Designing a nanobody against nitrite reductase

The target is nitrite reductase from Nitrospirales, possibly a single domain of it: MDCMIHEPLSPKEGYVFVGKLEDIAKGKGRVFKVDGKSVAVFRIDDRCFAINDICPHQGASLGKGRLKGFIVSCPWHHQQFDIRTGFGPDGGGYCVVNYDVVVDRGNVFVCLKKRDWLTGE

The binder starts as this nanobody, numbered sequentially along its chain: EVQLVESGGGLVQPGRSLTLSCAASGFTSSPVRLTWYRQAPGKQRELVAFIFRRIPDYADSVKGRFTISRDNAKNSIYLQMNSLRPEDTALYYCAAFKRLGDDGYKAKQYWGQGTQVTVSS

Computed backbone of the complex, before any changes:
Amino acid sequence: MDCMIHEPLSPKEGYVFVGKLEDIAKGKGRVFKVDGKSVAVFRIDDRCFAINDICPHQGASLGKGRLKGFIVSCPWHHQQFDIRTGFGPDGGGYCVVNYDVVVDRGNVFVCLKKRDWLTGE
Amino acid sequence: EVQLVESGGGLVQPGRSLTLSCAASGFTSSPVRLTWYRQAPGKQRELVAFIFRRIPDYADSVKGRFTISRDNAKNSIYLQMNSLRPEDTALYYCAAFKRLGDDGYKAKQYWGQGTQVTVSS
Repeated sequence: MDCMIHEPLSPKEGYVFVGKLEDIAKGKGRVFKVDGKSVAVFRIDDRCFAINDICPHQGASLGKGRLKGFIVSCPWHHQQFDIRTGFGPDGGGYCVVNYDVVVDRGNVFVCLKKRDWLTGE
Repeated sequence: EVQLVESGGGLVQPGRSLTLSCAASGFTSSPVRLTWYRQAPGKQRELVAFIFRRIPDYADSVKGRFTISRDNAKNSIYLQMNSLRPEDTALYYCAAFKRLGDDGYKAKQYWGQGTQVTVSS
């Protein structure tokens, strides 16, 4: 009965626990190490969005970037990414992987699986 | 090779409706942002609507009148344009933005040739 006292159970296959929702300030991002990857998780109200933390330009941490609406700016050279999609605001330029997020009873879970091209899933 | 082919443009009277289609082919597994843009003569190209992972978004000027949708079985996206106005007159483009690299890099851009929509009495 003690196998789960360290981490909450994932609500879906392929999702891994990253942390508590309350530990991410509203309107801010926080960086987590998940399965060897740095993942930036952003909170807007009670919703979360996750992207690869590593800016492809020169490797700055996007989780430490400025978030305005759904757009995060890289702290070094101000490259912009829509946290909902991982693409730039206009679709072009640099992009990062976007990951699915589930919030369940105050716990944040991320799925690192790649998605189908045309379904966007 | 990736191809995007728009269709469905034409001449219509104000207040009428039109459906644009964009047939996509040659895409492989990867998240793709699919977007409708338009360009009126003498004006800058502007974003009309996009869809990513079944989540749509719209330019303010078309909210409530236009609807973007996706049919994965036909590898197509659509733009339903209702309550058309003369200011909707433009060449409408379908675009796709594909992530390069496993964790992110630059977005590859793909553009169709466009389909003309003319709203006139």

Every structure and binding outcome here is a computational prediction, and none comes from an assay.

We first examine Tyr105Ser, in the binder's CDR3, and predicted binding is diminished. The backbone of Tyr105 hydrogen bonds to the backbone of target Cys95, whereas serine holds no lasting contact. The binder shifts, and its Arg33 and Phe52 leave target Phe87 and Thr85. Even a backbone bond, it seems, can depend on the side chain. The starting design remains the incumbent, our best so far and the basis for the next variant.

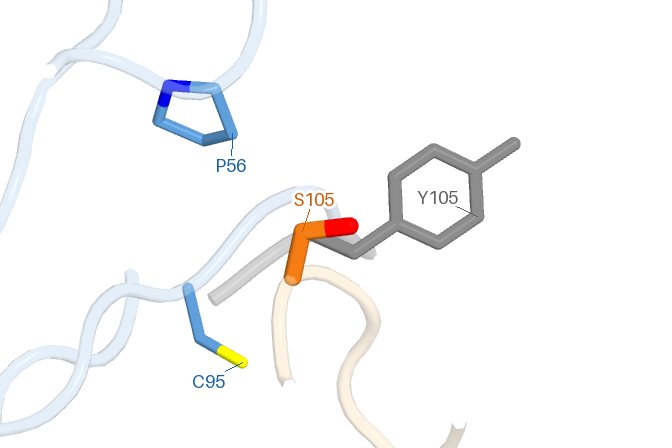
Tyr105Ser is shown with the old side chain in gray, the new one in orange, and target Pro56 and Cys95 in blue. The close-ups each come from a single predicted structure, whose polar contacts are dashed; the text follows the consensus of the predictions, so the two can differ.

With Arg99Val, also in CDR3, the modelled complex seems more loosely bound. Arg99 lies against target Phe87, Cys95, Val96 and Val97, and a short, branched valine probably cannot span that surface. The variant cannot be placed reliably on the target, and arginine stays.

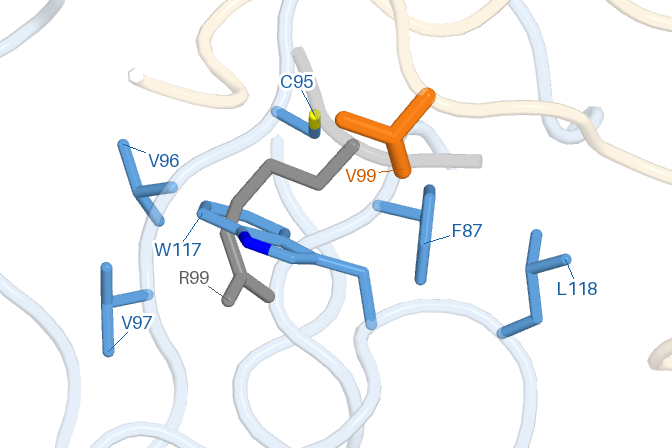
Arg99Val is shown with target Phe87, Cys95, Val96 and Val97.

Ala107Asp on the binder takes predicted binding down from the incumbent. This CDR3 alanine nestles against target Phe87, Gly92 and Cys95, while its backbone bonds to that of Gly93. Aspartate yields no dependable arrangement, perhaps because burying a charge there is costly. We keep alanine.

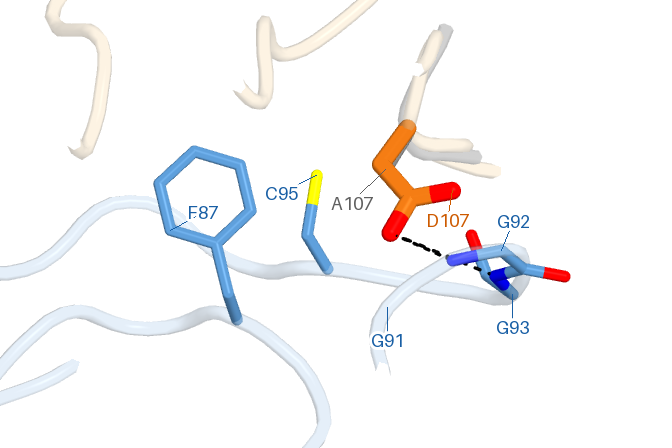
Ala107Asp is shown with target Phe87, Gly92, Gly93 and Cys95.

Gln109Tyr, in CDR3, is predicted to impair binding severely. The glutamine only grazes target Gly92 and Gly93, yet with tyrosine the binder's position becomes uncertain. The ring may lack room, but such light contacts do not explain so large a loss. Glutamine stays.

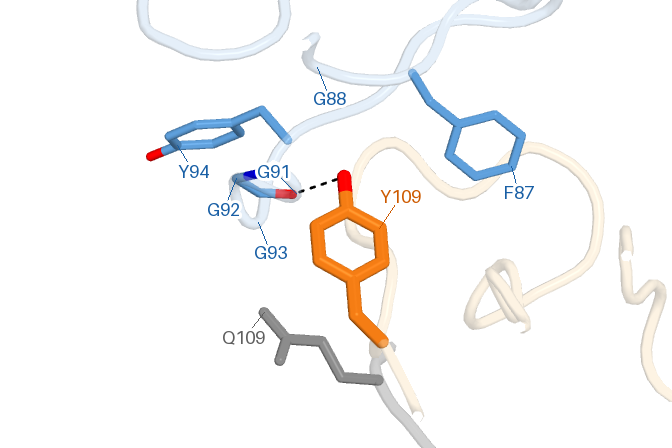
Gln109Tyr is shown with target Phe87 and Gly91 through Tyr94.

Phe97Leu, in CDR3, appears beneficial to computed binding. Phenylalanine rests on target Phe87, Gly91 and Gly92, and leucine keeps the first two. Elsewhere, binder Tyr105 gains contact with target Pro56, although binder Tyr37 loses its hydrogen bond to target Asp90 and binder Arg54 its salt bridge to target Glu121. A smaller hydrophobic side chain may settle more comfortably against this glycine-rich loop. This variant becomes the incumbent.

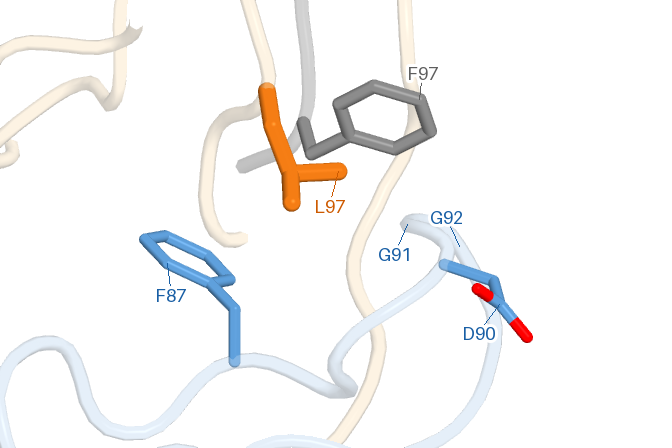
Phe97Leu is shown with target Phe87, Asp90, Gly91 and Gly92.

Given Tyr105Thr, predicted binding stays level. Threonine gives up the tyrosine's contact with target Tyr94, but still meets target Pro56 and keeps the backbone bond to Cys95. The ring therefore looks dispensable. Threonine's branch may support the loop better than serine did, though serine was tried before Leu97 was present. The incumbent stands.

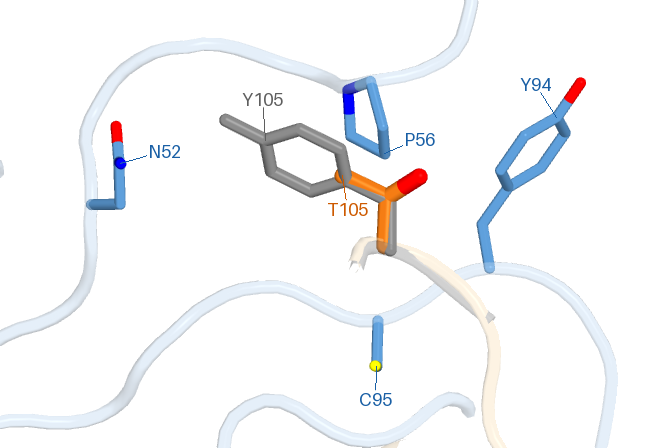
Tyr105Thr is shown with target Asn52, Pro56, Tyr94 and Cys95.

Now we examine Pro31Ile, in CDR1, and predicted binding is greatly diminished. Proline only brushes target Phe87, Arg115 and Trp117. Isoleucine leans on Trp117, but binder Arg53 and Arg99 lose their packing against target Asp100 and Val97. Proline's rigidity may hold the loop in a shape worth more than the added contact, and we retain it.

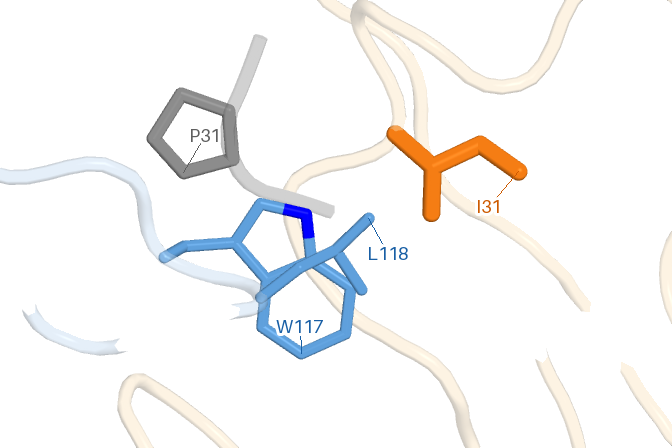
Pro31Ile is shown in superimposed models with target Trp117 and Leu118.

With Pro56Thr, in the binder's CDR2, the modelled complex seems more tightly bound. This proline has no consistent partner, and threonine only skims target Arg84. Binder Arg70 gains a hydrogen bond to the backbone of target Leu118, while binder Phe52 and Arg53 give up some contacts around target Asn98 and Asp100. These exchanges do not clearly explain the gain, though freeing the backbone may help. The new incumbent carries both Thr56 and Leu97.

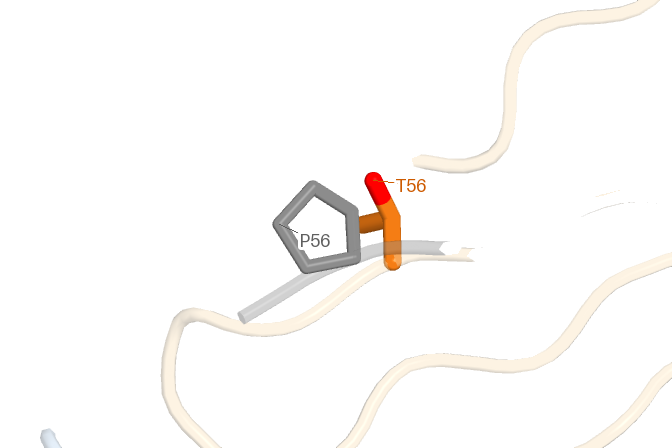
Pro56Thr is shown on the binder, with no target residue near enough to draw.

Lys98Met, in CDR3, leaves predicted binding flat against that incumbent. Either side chain just grazes target Phe87, so the positive charge seems to contribute little at the interface. Lysine stays.

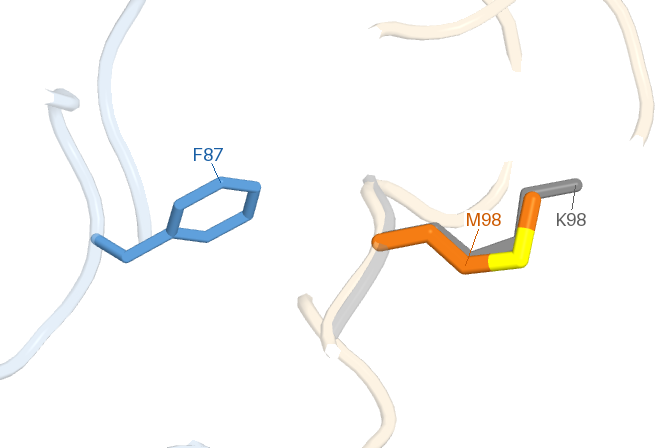
Lys98Met is shown with target Phe87.

Ala107Ser probably makes no difference to computed binding. Serine preserves the packing against target Phe87 and Cys95 and the backbone bond to Gly93, and its hydroxyl bonds to the backbones of Gly92 and Gly93. Those new bonds may only repay the cost of taking the hydroxyl out of water. We keep alanine.

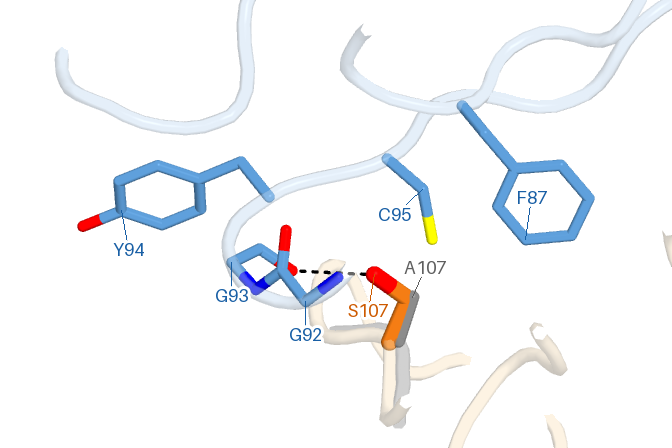
Ala107Ser is shown with target Phe87 and Gly92 through Cys95.

Lys106Arg, in CDR3, appears inconsequential for predicted binding. Both long, positively charged side chains lie against target Tyr94, and arginine's broader tip finds no new partner. The incumbent is unchanged.

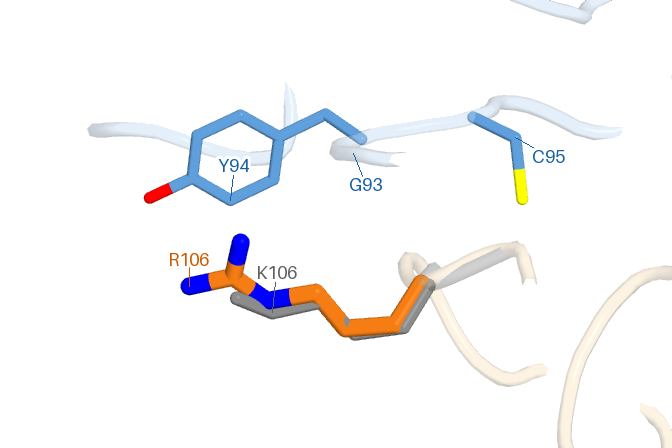
Lys106Arg is shown with target Gly93, Tyr94 and Cys95.

Given Gly104Leu, in CDR3, predicted binding drops. Glycine makes only glancing contact with target Cys95. Leucine reaches target Lys37 and Leu112, and its backbone bonds to target Tyr99, but the binder moves. Its Arg33 and Phe52 both leave target Phe87, and Phe52 also leaves Thr85. New polar contacts elsewhere apparently cannot make up for that packing, so glycine stays.

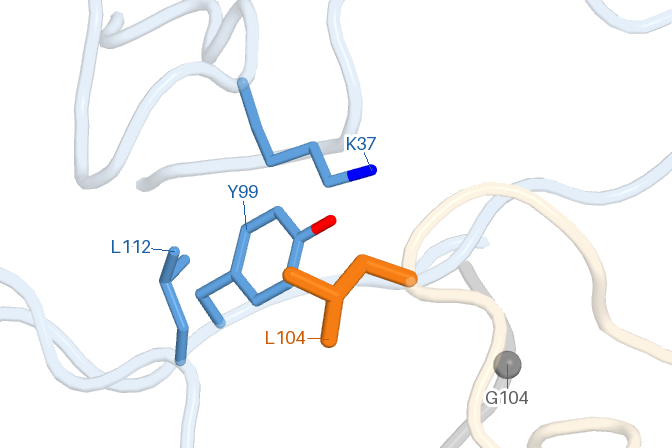
Gly104Leu is shown in superimposed models with target Lys37, Tyr99 and Leu112.

Here we examine Ala107Trp, and predicted binding is sharply diminished. Where alanine tucks against target Phe87, Gly92 and Cys95, tryptophan gives no trustworthy complex. Its double ring is probably too large for a place where the two backbones meet. Alanine remains.

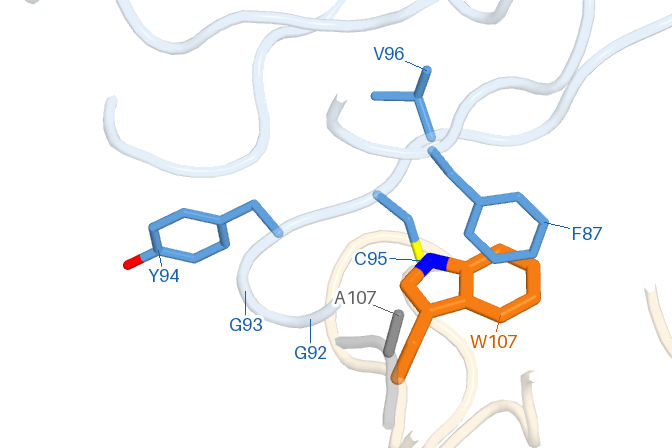
Ala107Trp is shown in superimposed models with target Phe87 and Gly92 through Val96.

With Asp57Asn, in CDR2, the modelled complex seems just as tightly bound. Aspartate lies against target Arg84 in a salt bridge, which asparagine replaces with a hydrogen bond. A neutral polar partner apparently serves about as well. The incumbent keeps aspartate.

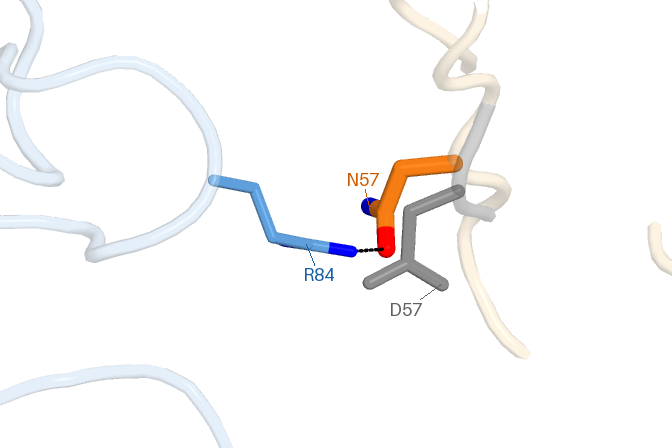
Asp57Asn is shown with target Arg84.

Ser29Val, in CDR1, leaves predicted binding flat against the incumbent. Serine hydrogen bonds to target Lys114, while valine has no lasting contact, and the bond from binder Arg70 to target Leu118 also disappears. Neither bond seems essential, which cautions us against crediting Arg70 for the gain with Thr56. Serine stays.

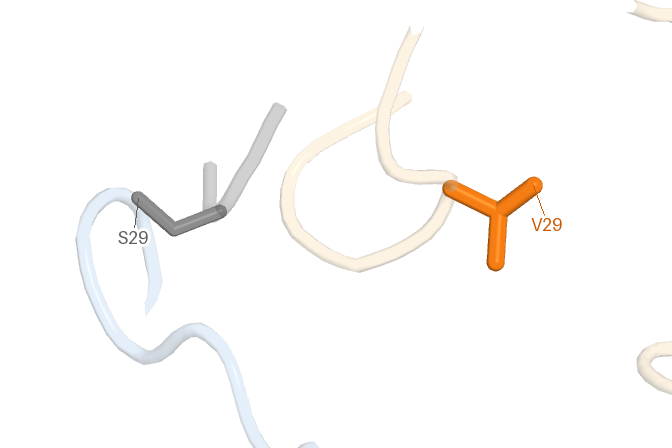
Ser29Val is shown in superimposed models, with no target residue near enough to draw.

Ala107Asn is expected to make no real difference to binding. Asparagine keeps the contact with target Phe87 and the backbone bond to Gly93, and adds bonds to the backbones of Gly92 and Tyr94. It loses alanine's packing against Gly92 and Cys95, and binder Lys106 leaves target Tyr94. Since asparagine is about the size of aspartate, charge looks like the earlier problem. We keep alanine.

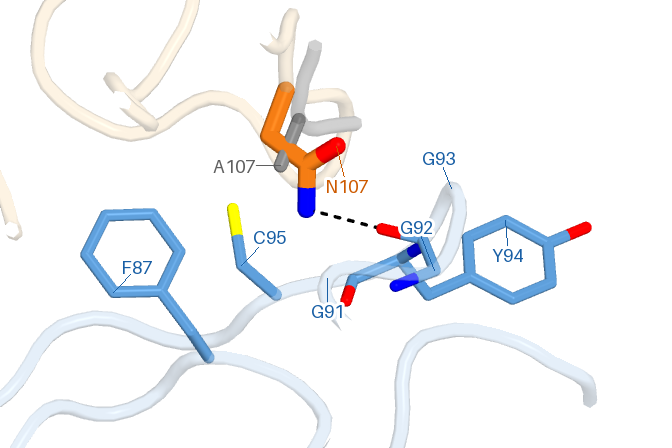
Ala107Asn is shown with target Phe87 and Gly91 through Cys95.

Tyr105Trp appears inconsequential for computed binding. Like threonine, tryptophan loses target Tyr94 but retains target Pro56 and the backbone bond to Cys95. A larger ring seems to add nothing, and tyrosine stays.

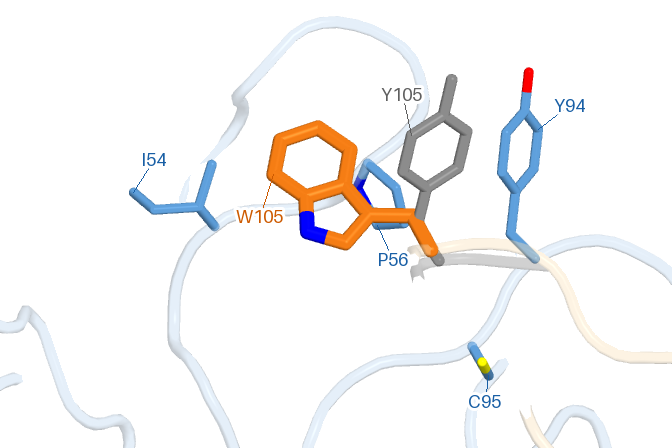
Tyr105Trp is shown with target Ile54, Pro56, Tyr94 and Cys95.

The best design therefore carries two substitutions, Pro56Thr and Phe97Leu. It is predicted to bind far better than the starting nanobody, with moderate confidence in the modelled interface.

Its sequence is: EVQLVESGGGLVQPGRSLTLSCAASGFTSSPVRLTWYRQAPGKQRELVAFIFRRITDYADSVKGRFTISRDNAKNSIYLQMNSLRPEDTALYYCAALKRLGDDGYKAKQYWGQGTQVTVSS

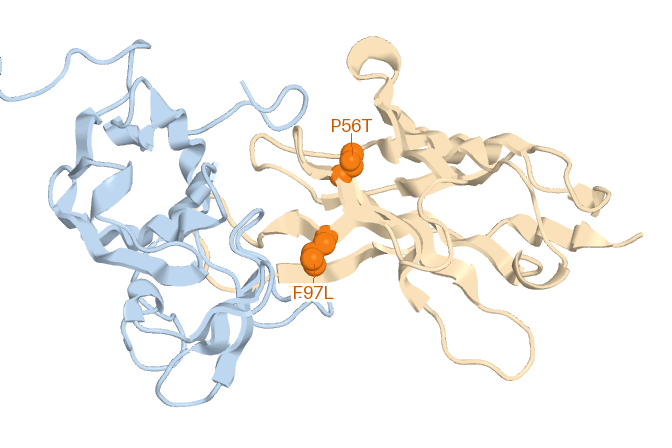
The whole final complex is shown with the target in pale blue, the binder in pale orange, and binder Thr56 and Leu97 as orange spheres.

So what does this target want? The predictions favor a CDR3 fitted closely to target Phe87 and the stretch from Gly91 to Val97. On the binder, that means leucine over phenylalanine at 97, the long arginine at 99, and a small or modest uncharged residue at 107. Position 105 accepts tyrosine, threonine or tryptophan, each of which touches target Pro56 and preserves the backbone bond to Cys95.

Around that center, binder Arg33 and Phe52 also cover target Phe87, binder Arg53 and Arg54 supply positive charge for target Asp100 and Glu121, and either aspartate or asparagine at binder 57 suits target Arg84. Of these surrounding positions, only 57 was varied.

The predictions also favor threonine over proline at binder 56, while keeping Pro31, Gly104 and Gln109, although all four make little direct contact. They argue against negative charge or a bulky ring at 107, valine at 99 and serine at 105, and against new hydrophobic contacts that come at the expense of the existing fit.